Scientist: I have a nanobody design against a bacterial DoxX family protein.

The target sequence is: MNAPKLSGSTLQNLGLLVLRVGVGSSMFLNHGLGKLLAGPEKWEKVGGAMEMVGISFLPLFWGFMAAFAESIGSLMLVLGLKTRLAAFLLACTMVMAALTHLNLPPEEARAGWSGASHALEFLSVSVALICLGGGAWGLDRKG

The starting design is: EVQLVESGGGVVQPGGSLRLSCVASRITDLSYLMAWYRQTPGNQRDWLATILRYGDTGYADSVKGRFTVSRDNAKNTVYLQMNSLRPEDTALYYCRDHYYDYWGQGTLVTVSS

Structure prediction before any mutation:
Amino acid sequence: MNAPKLSGSTLQNLGLLVLRVGVGSSMFLNHGLGKLLAGPEKWEKVGGAMEMVGISFLPLFWGFMAAFAESIGSLMLVLGLKTRLAAFLLACTMVMAALTHLNLPPEEARAGWSGASHALEFLSVSVALICLGGGAWGLDRKG
Amino acid sequence: EVQLVESGGGVVQPGGSLRLSCVASRITDLSYLMAWYRQTPGNQRDWLATILRYGDTGYADSVKGRFTVSRDNAKNTVYLQMNSLRPEDTALYYCRDHYYDYWGQGTLVTVSS
């Protein structure tokens, strides 16, 4: 037997695993868990951002959905469970986070493309996972 | 027609304090993202502070620690509390609604001995 070859699908599955675990763990530990545990007052503050796209109703519901996406949805990414759905939910929250930073006065430290960069980076990974799925090394097992 | 109306400006000695108010005319609510700016003659408007509907704030370094922005959503009003005023704070102060891009007409603050 010659030197072992790694198939393209093996490397693709490894890459998708690394993306899911890296993004999912970081999002859960640094953003989602705290947001979910902070409760309705924080959720209302987060959901208020929907006003930027013309939606002024149910800020509490929108904030809860963001907390859910960034907590439970992030764990689903780690496990590879309903990966495309979890990635879609995260992409939505990352769009709203980026819009918040882009709409701040340009002079503010949090403003602009620099301030939105974390959200845009997570958005890019989330879109990639929507397109590619979770691969064979997740609970969905259908890639 | 929606207009923002600033008030509370005046003449004050250095080290003094003023509280500015900004209210939307008629029944239109102030937007999620409101901000305060100031302008001296011959210069562009400078950003001072931002406040979101639920209390998140940001400040320019030149005023951090001296100015405090707040809002009362029930009164549809945004405030700027200015403490430890200096002569270089002399300017025309504006309120801005960032969603609709509305500006008020401004309220003059003069800090002089």

How does it sit?

Colleague: All the structures and binding outcomes here are computed predictions, not measurements. Numbering runs sequentially along each chain, without an antibody scheme.

The nanobody spans two patches. On a helical stretch, its Tyr32 lies against the target's Gly48, Ala49, Glu51 and Met52, its Arg53 forms a salt bridge with Glu51, and its Tyr54 covers Glu44, Lys45 and Gly48. Where another target helix runs into a loop, binder Leu33 meets Asn103 and Leu104. The binder's Trp47, Thr50 and His98 gather around target Pro105, and its Asp56 pairs with Arg110.

Scientist: What does Y32D in CDR1 do?

Colleague: It is predicted to be harmful. The mutant has no reliable pose, so its contacts are unknown. It probably suffers from losing the ring against the target helix and placing an acid near target Glu51.

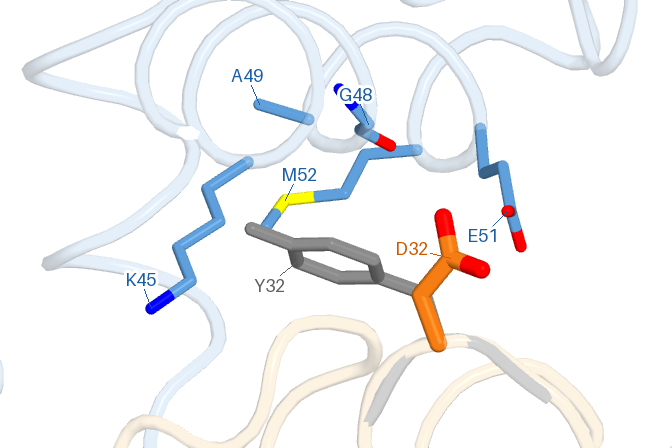
Y32D overlaid on the starting pose near target Gly48, Ala49, Glu51 and Met52, with the old side chain gray, the new one orange and target residues blue. The close-ups each come from a single predicted structure, whose polar contacts are dashed; the text goes by what most predictions agree on, which may be fewer bonds.

Scientist: And Y32H, L33F, Y54K and D56E together?

Colleague: That mutant comes out behind the starting design in the prediction. Both tyrosines that lie on the target helix are replaced, but with no trustworthy pose and both patches affected, no single mutation can be blamed.

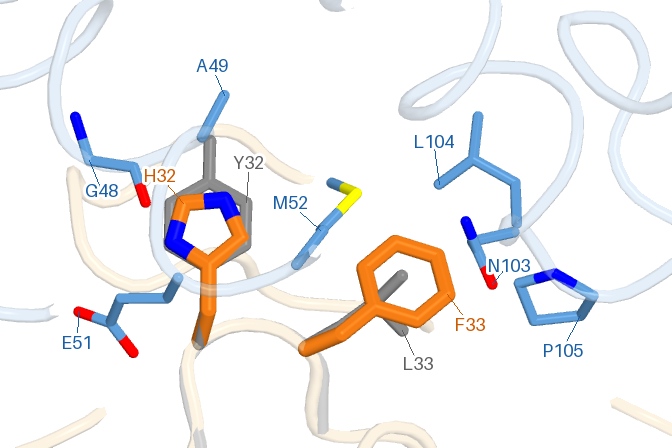
Y32H and L33F overlaid on the starting pose near target Glu51, Met52, Asn103 and Leu104.

Scientist: What about Y32K, T50F, R53Y and G58R?

Colleague: The set is computed to be unfavorable, and its placement is uncertain. It removes the binder's Tyr32 ring, the Thr50 hydroxyl that bonds to target Glu108, and the Arg53 charge that pairs with target Glu51. Any of these could matter, as could the added bulk at 58.

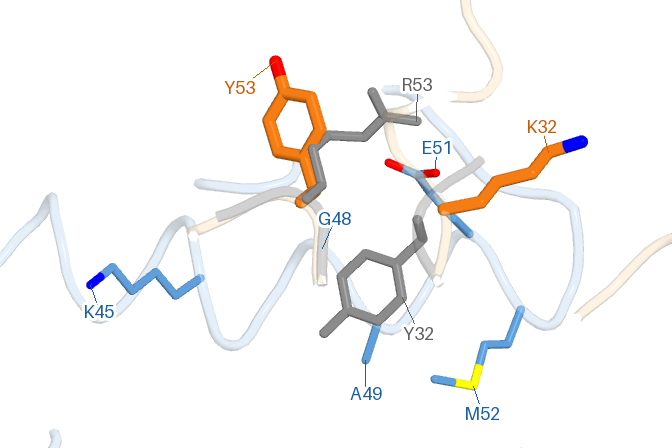
Y32K and R53Y overlaid on the starting pose near target Lys45, Gly48 and Glu51.

Scientist: How does D56F in CDR2 fare?

Colleague: It is predicted to bind worse. No dependable pose emerges, but phenylalanine cannot keep the salt bridge to target Arg110, which suggests that an acid suits this spot.

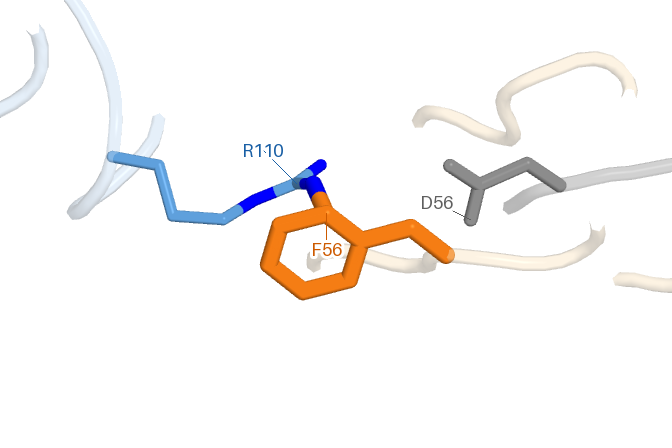
D56F beside target Arg110.

Scientist: Suppose we combine T28P, D29S and S31P in CDR1 with Y99R in CDR3?

Colleague: That is predicted to be helpful, and the mutant becomes the current lead. Binder Tyr99 only grazes target Glu51, Met52 and Gly54, whereas Arg99 forms a salt bridge with Glu51. The binder's Arg53 switches from Glu51 to target Glu44 and Lys45, and its Tyr54 shifts toward Lys42, so each arginine has its own acid.

Binder positions 28 and 29 still make no lasting contact, and 31 still just brushes Glu51. The prolines may stiffen CDR1, so the credit cannot be assigned to Arg99 alone.

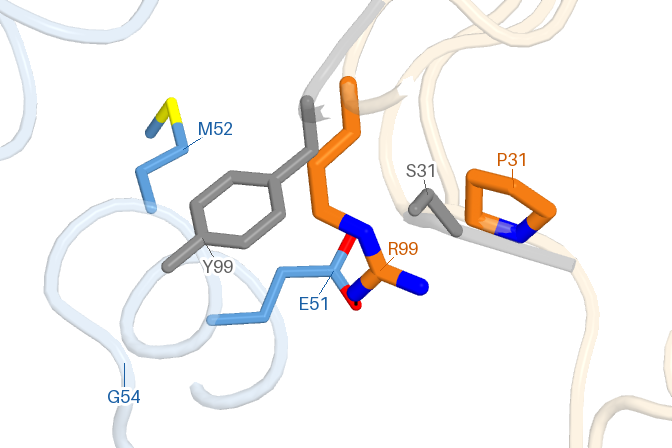
Y99R and S31P with target Glu51, Met52 and Gly54.

Scientist: What does Y54V in CDR2 do on that background?

Colleague: It is predicted to bind far better and is carried into the current lead. Valine touches the same target residues as the tyrosine, Lys42, Lys45 and Val46, while binder Thr50 slips off target Pro105. Those contacts don't explain so large a gain, though a compact hydrophobic group may fit more easily against the helix.

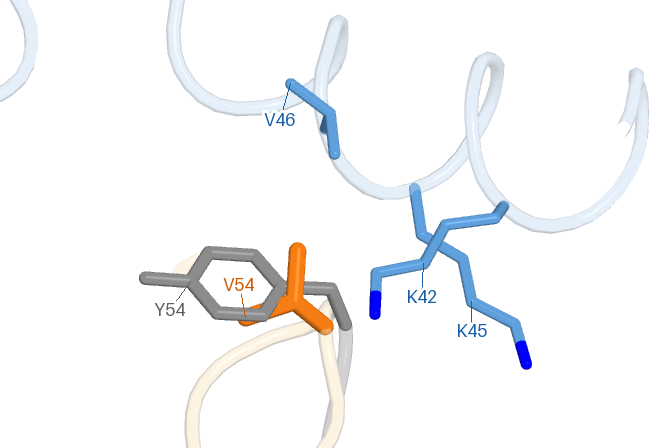
Y54V with target Lys42, Lys45 and Val46.

Scientist: And L33F with D56E?

Colleague: The pair is computed to be favorable, and both join the current lead. Binder Phe33 keeps leucine's contacts with target Asn103 and Leu104 and also reaches Met52 and Thr100, bridging the two patches. Binder Asp56 by now only skims target Arg110, and the longer glutamate restores the salt bridge. Either or both may account for the gain. Both also appear in an earlier losing mutant, so the surrounding sequence matters.

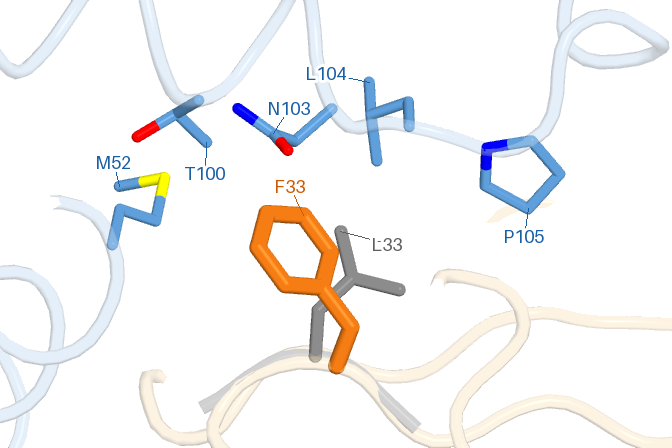
L33F with target Met52, Thr100, Asn103 and Leu104.

Scientist: What happens with T50G in CDR2 and R99Q?

Colleague: The mutant falls far behind the current lead in the prediction and cannot be placed with confidence. Glycine removes the side chain resting on target Pro105 and may loosen the backbone, while glutamine lacks the charge to pair with target Glu51.

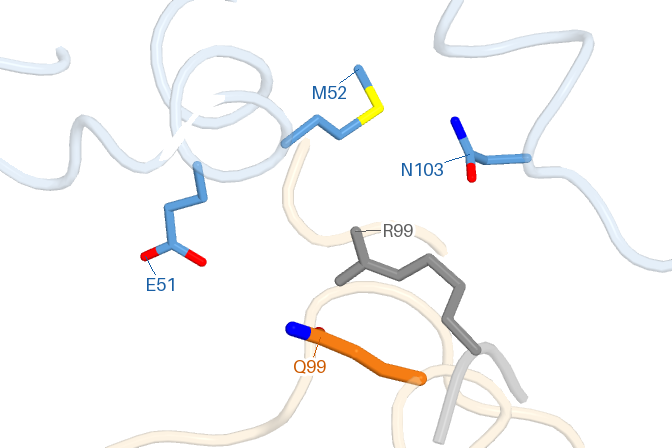
R99Q with target Glu51, Met52 and Asn103.

Scientist: How about V54A with D97S in CDR3?

Colleague: Together they are predicted to be harmful. Binder Ala54 keeps target Val46 and gains a backbone hydrogen bond to Lys42, but loses Lys45. Ser97 removes a binder acid close to target Glu51, which sounds useful, yet binder Arg99 loses its hold on Glu51 and Asn103. Those losses may outweigh the relief from repulsion.

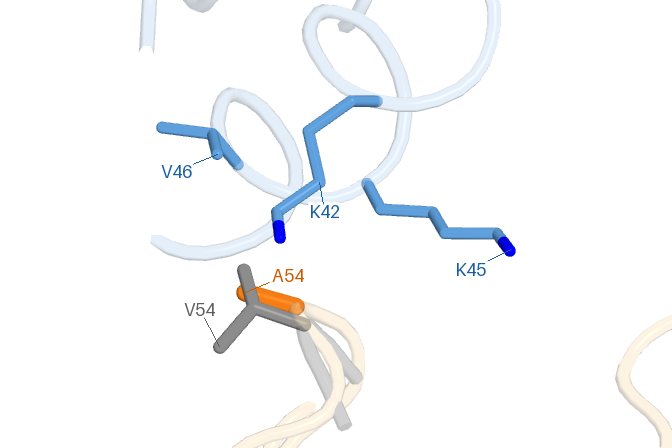
V54A with target Lys42, Lys45 and Val46.

Scientist: And changing both CDR1 rings, with Y32H and F33W?

Colleague: That is computed to be strongly unfavorable. Binder His32 gives up tyrosine's contacts with target Gly48 and Glu51, moving toward Met52 and hydrogen bonding to Thr100. Binder Trp33 leaves Met52 and Thr100, reaches Pro105 and bonds to the Asn103 backbone, while binder His98 loses its own bond there. The new hydrogen bonds apparently don't repay the disturbed packing.

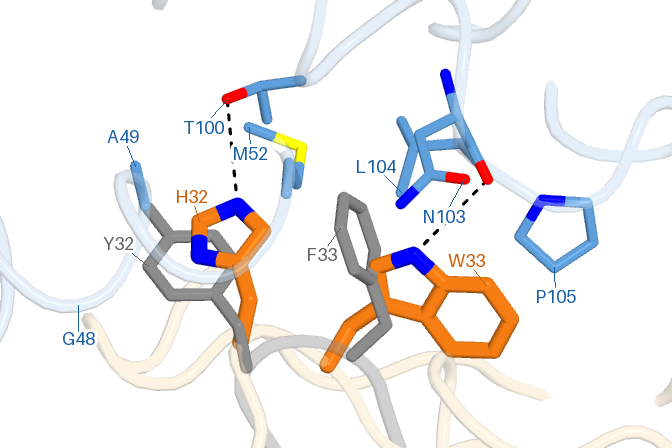
Y32H and F33W with target Ala49, Met52, Thr100, Asn103 and Pro105.

Scientist: What does R99Y do alone?

Colleague: Restoring the tyrosine is predicted to be very harmful. It touches target Met52 and Asn103 and hydrogen bonds to the Met52 backbone, but the salt bridge to Glu51 is gone. This isolates binder position 99 and suggests that its positive charge is worth more than extra packing.

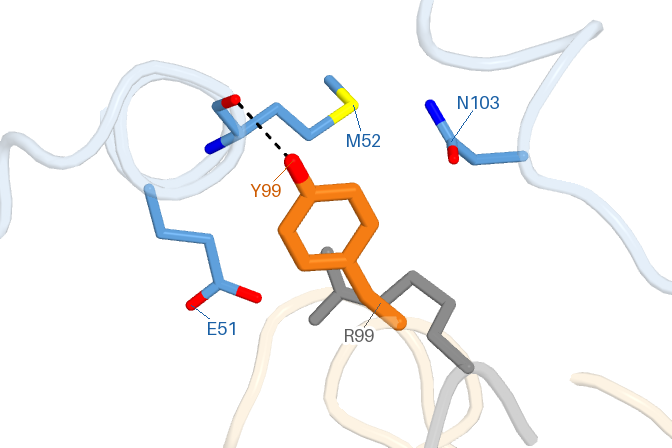
R99Y with target Glu51, Met52 and Asn103.

Scientist: And Y32N?

Colleague: This mutant is predicted to bind worse. Asparagine retains the backbone hydrogen bond to target Glu51 but no longer covers Gly48 and Ala49. Such small residues leave a flat stretch of helix, which a broad ring probably fills better.

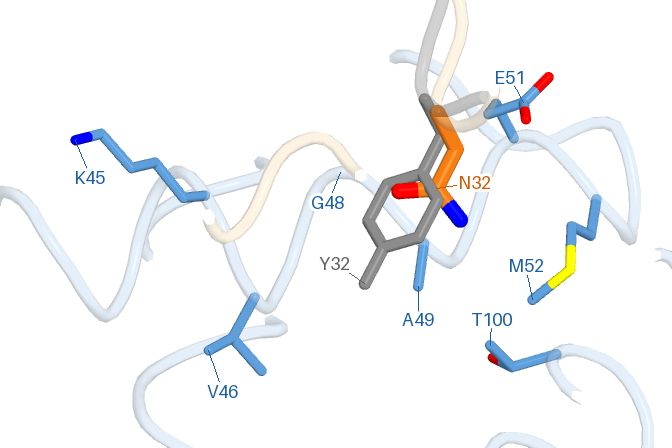
Y32N with target Gly48, Ala49, Glu51 and Met52.

Scientist: What about G58L in CDR2?

Colleague: It comes out far behind in the prediction. Binder Gly58 sits just within reach of target Glu108 and Arg110. Leucine may crowd that charged loop, though the mutant has no settled pose to confirm it.

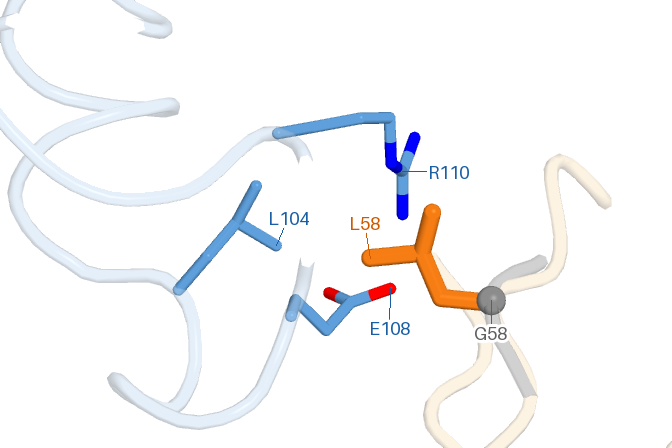
G58L overlaid on the current lead's pose near target Leu104, Glu108 and Arg110.

Scientist: How does V54A fare with G58S?

Colleague: The pair is predicted to be harmless, about level with the current lead, which stays unchanged. Binder Ala54 again trades packing against target Lys45 for a backbone bond to Lys42. Binder Ser58 hydrogen bonds to target Glu108 and Arg110, and binder His98 gains a bond to the Leu104 backbone. These gains may offset a cost at 54, but neither mutation is seen alone.

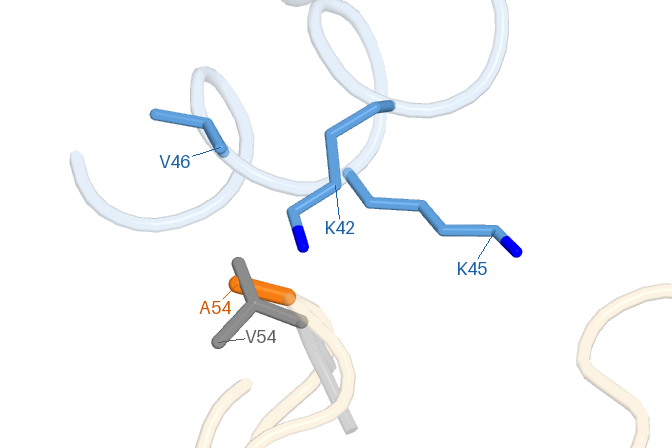
V54A beside target Lys42, Lys45 and Val46.

Scientist: And F33L with V54Y?

Colleague: With both starting residues back, the nanobody is predicted to bind far worse. Its Leu33 loses target Thr100, and its Tyr54 exchanges Val46 for Lys42. Binder His98 also comes off target Leu104. This agrees with the earlier gain from valine, although the share due to position 33 is unclear.

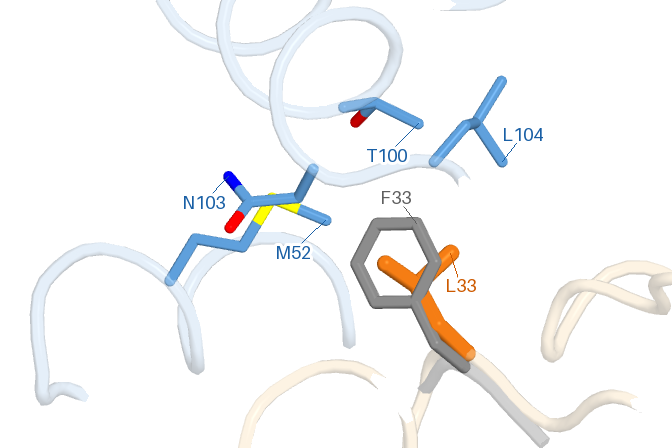
F33L with target Met52, Thr100, Asn103 and Leu104.

Scientist: What do F33T, T50D, R53K and G58A do together?

Colleague: They are computed to be highly unfavorable. Binder Thr33 scarcely reaches the surface the phenylalanine covers, and binder Lys53 stays on target Lys45 without bridging to Glu44. Binder Asp50 pairs with target Arg110 but sits near the like-charged Glu108, which Ala58 now touches. Lost packing and poorer charge matching may both contribute.

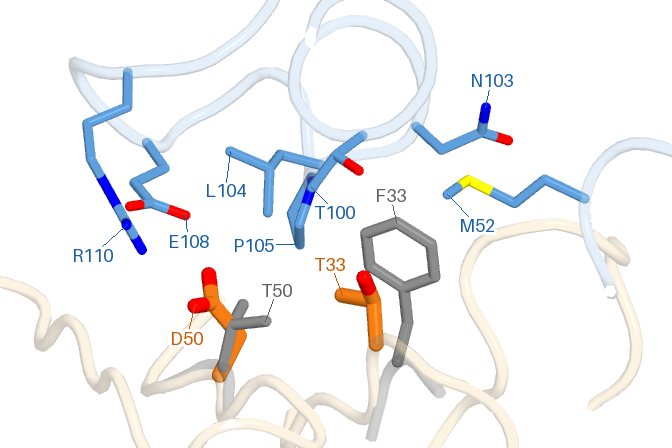
F33T and T50D with target Asn103, Leu104, Pro105, Glu108 and Arg110.

Scientist: Which design is best overall?

Colleague: The one carrying T28P, D29S, S31P, L33F, Y54V, D56E and Y99R. It is predicted to bind far better than the start, with moderate confidence in the modelled interface.

Its sequence is: EVQLVESGGGVVQPGGSLRLSCVASRIPSLPYFMAWYRQTPGNQRDWLATILRVGETGYADSVKGRFTVSRDNAKNTVYLQMNSLRPEDTALYYCRDHRYDYWGQGTLVTVSS

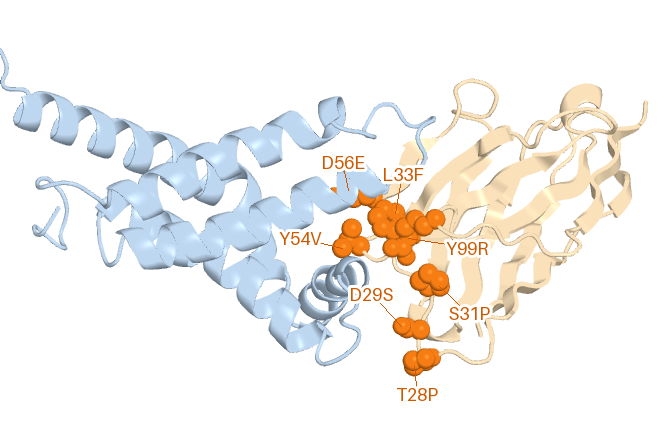
The final complex, with the target pale blue, the binder pale orange and side chains that differ from the start as orange spheres.

Scientist: So what does this target want from a binder?

Colleague: The predictions favor well-fitted packing flanked by complementary charges. That means binder Tyr32 over target Gly48 and Ala49, a compact valine at 54 against target Lys45 and Val46, and probably phenylalanine at 33 between target Met52 and Leu104. The binder's Trp47, Thr50 and His98 surround target Pro105, though none is tested alone.

For charge, they favor binder Arg99 against target Glu51 most clearly, along with an acid at 56 for target Arg110 and, less certainly, binder Arg53 for target Glu44. They argue against small or charged replacements at binder position 32, neutral ones at 56 or 99, tyrosine at 54 and bulk at 58. Extra hydrogen bonds are not expected to help reliably when they cost packing or a salt bridge.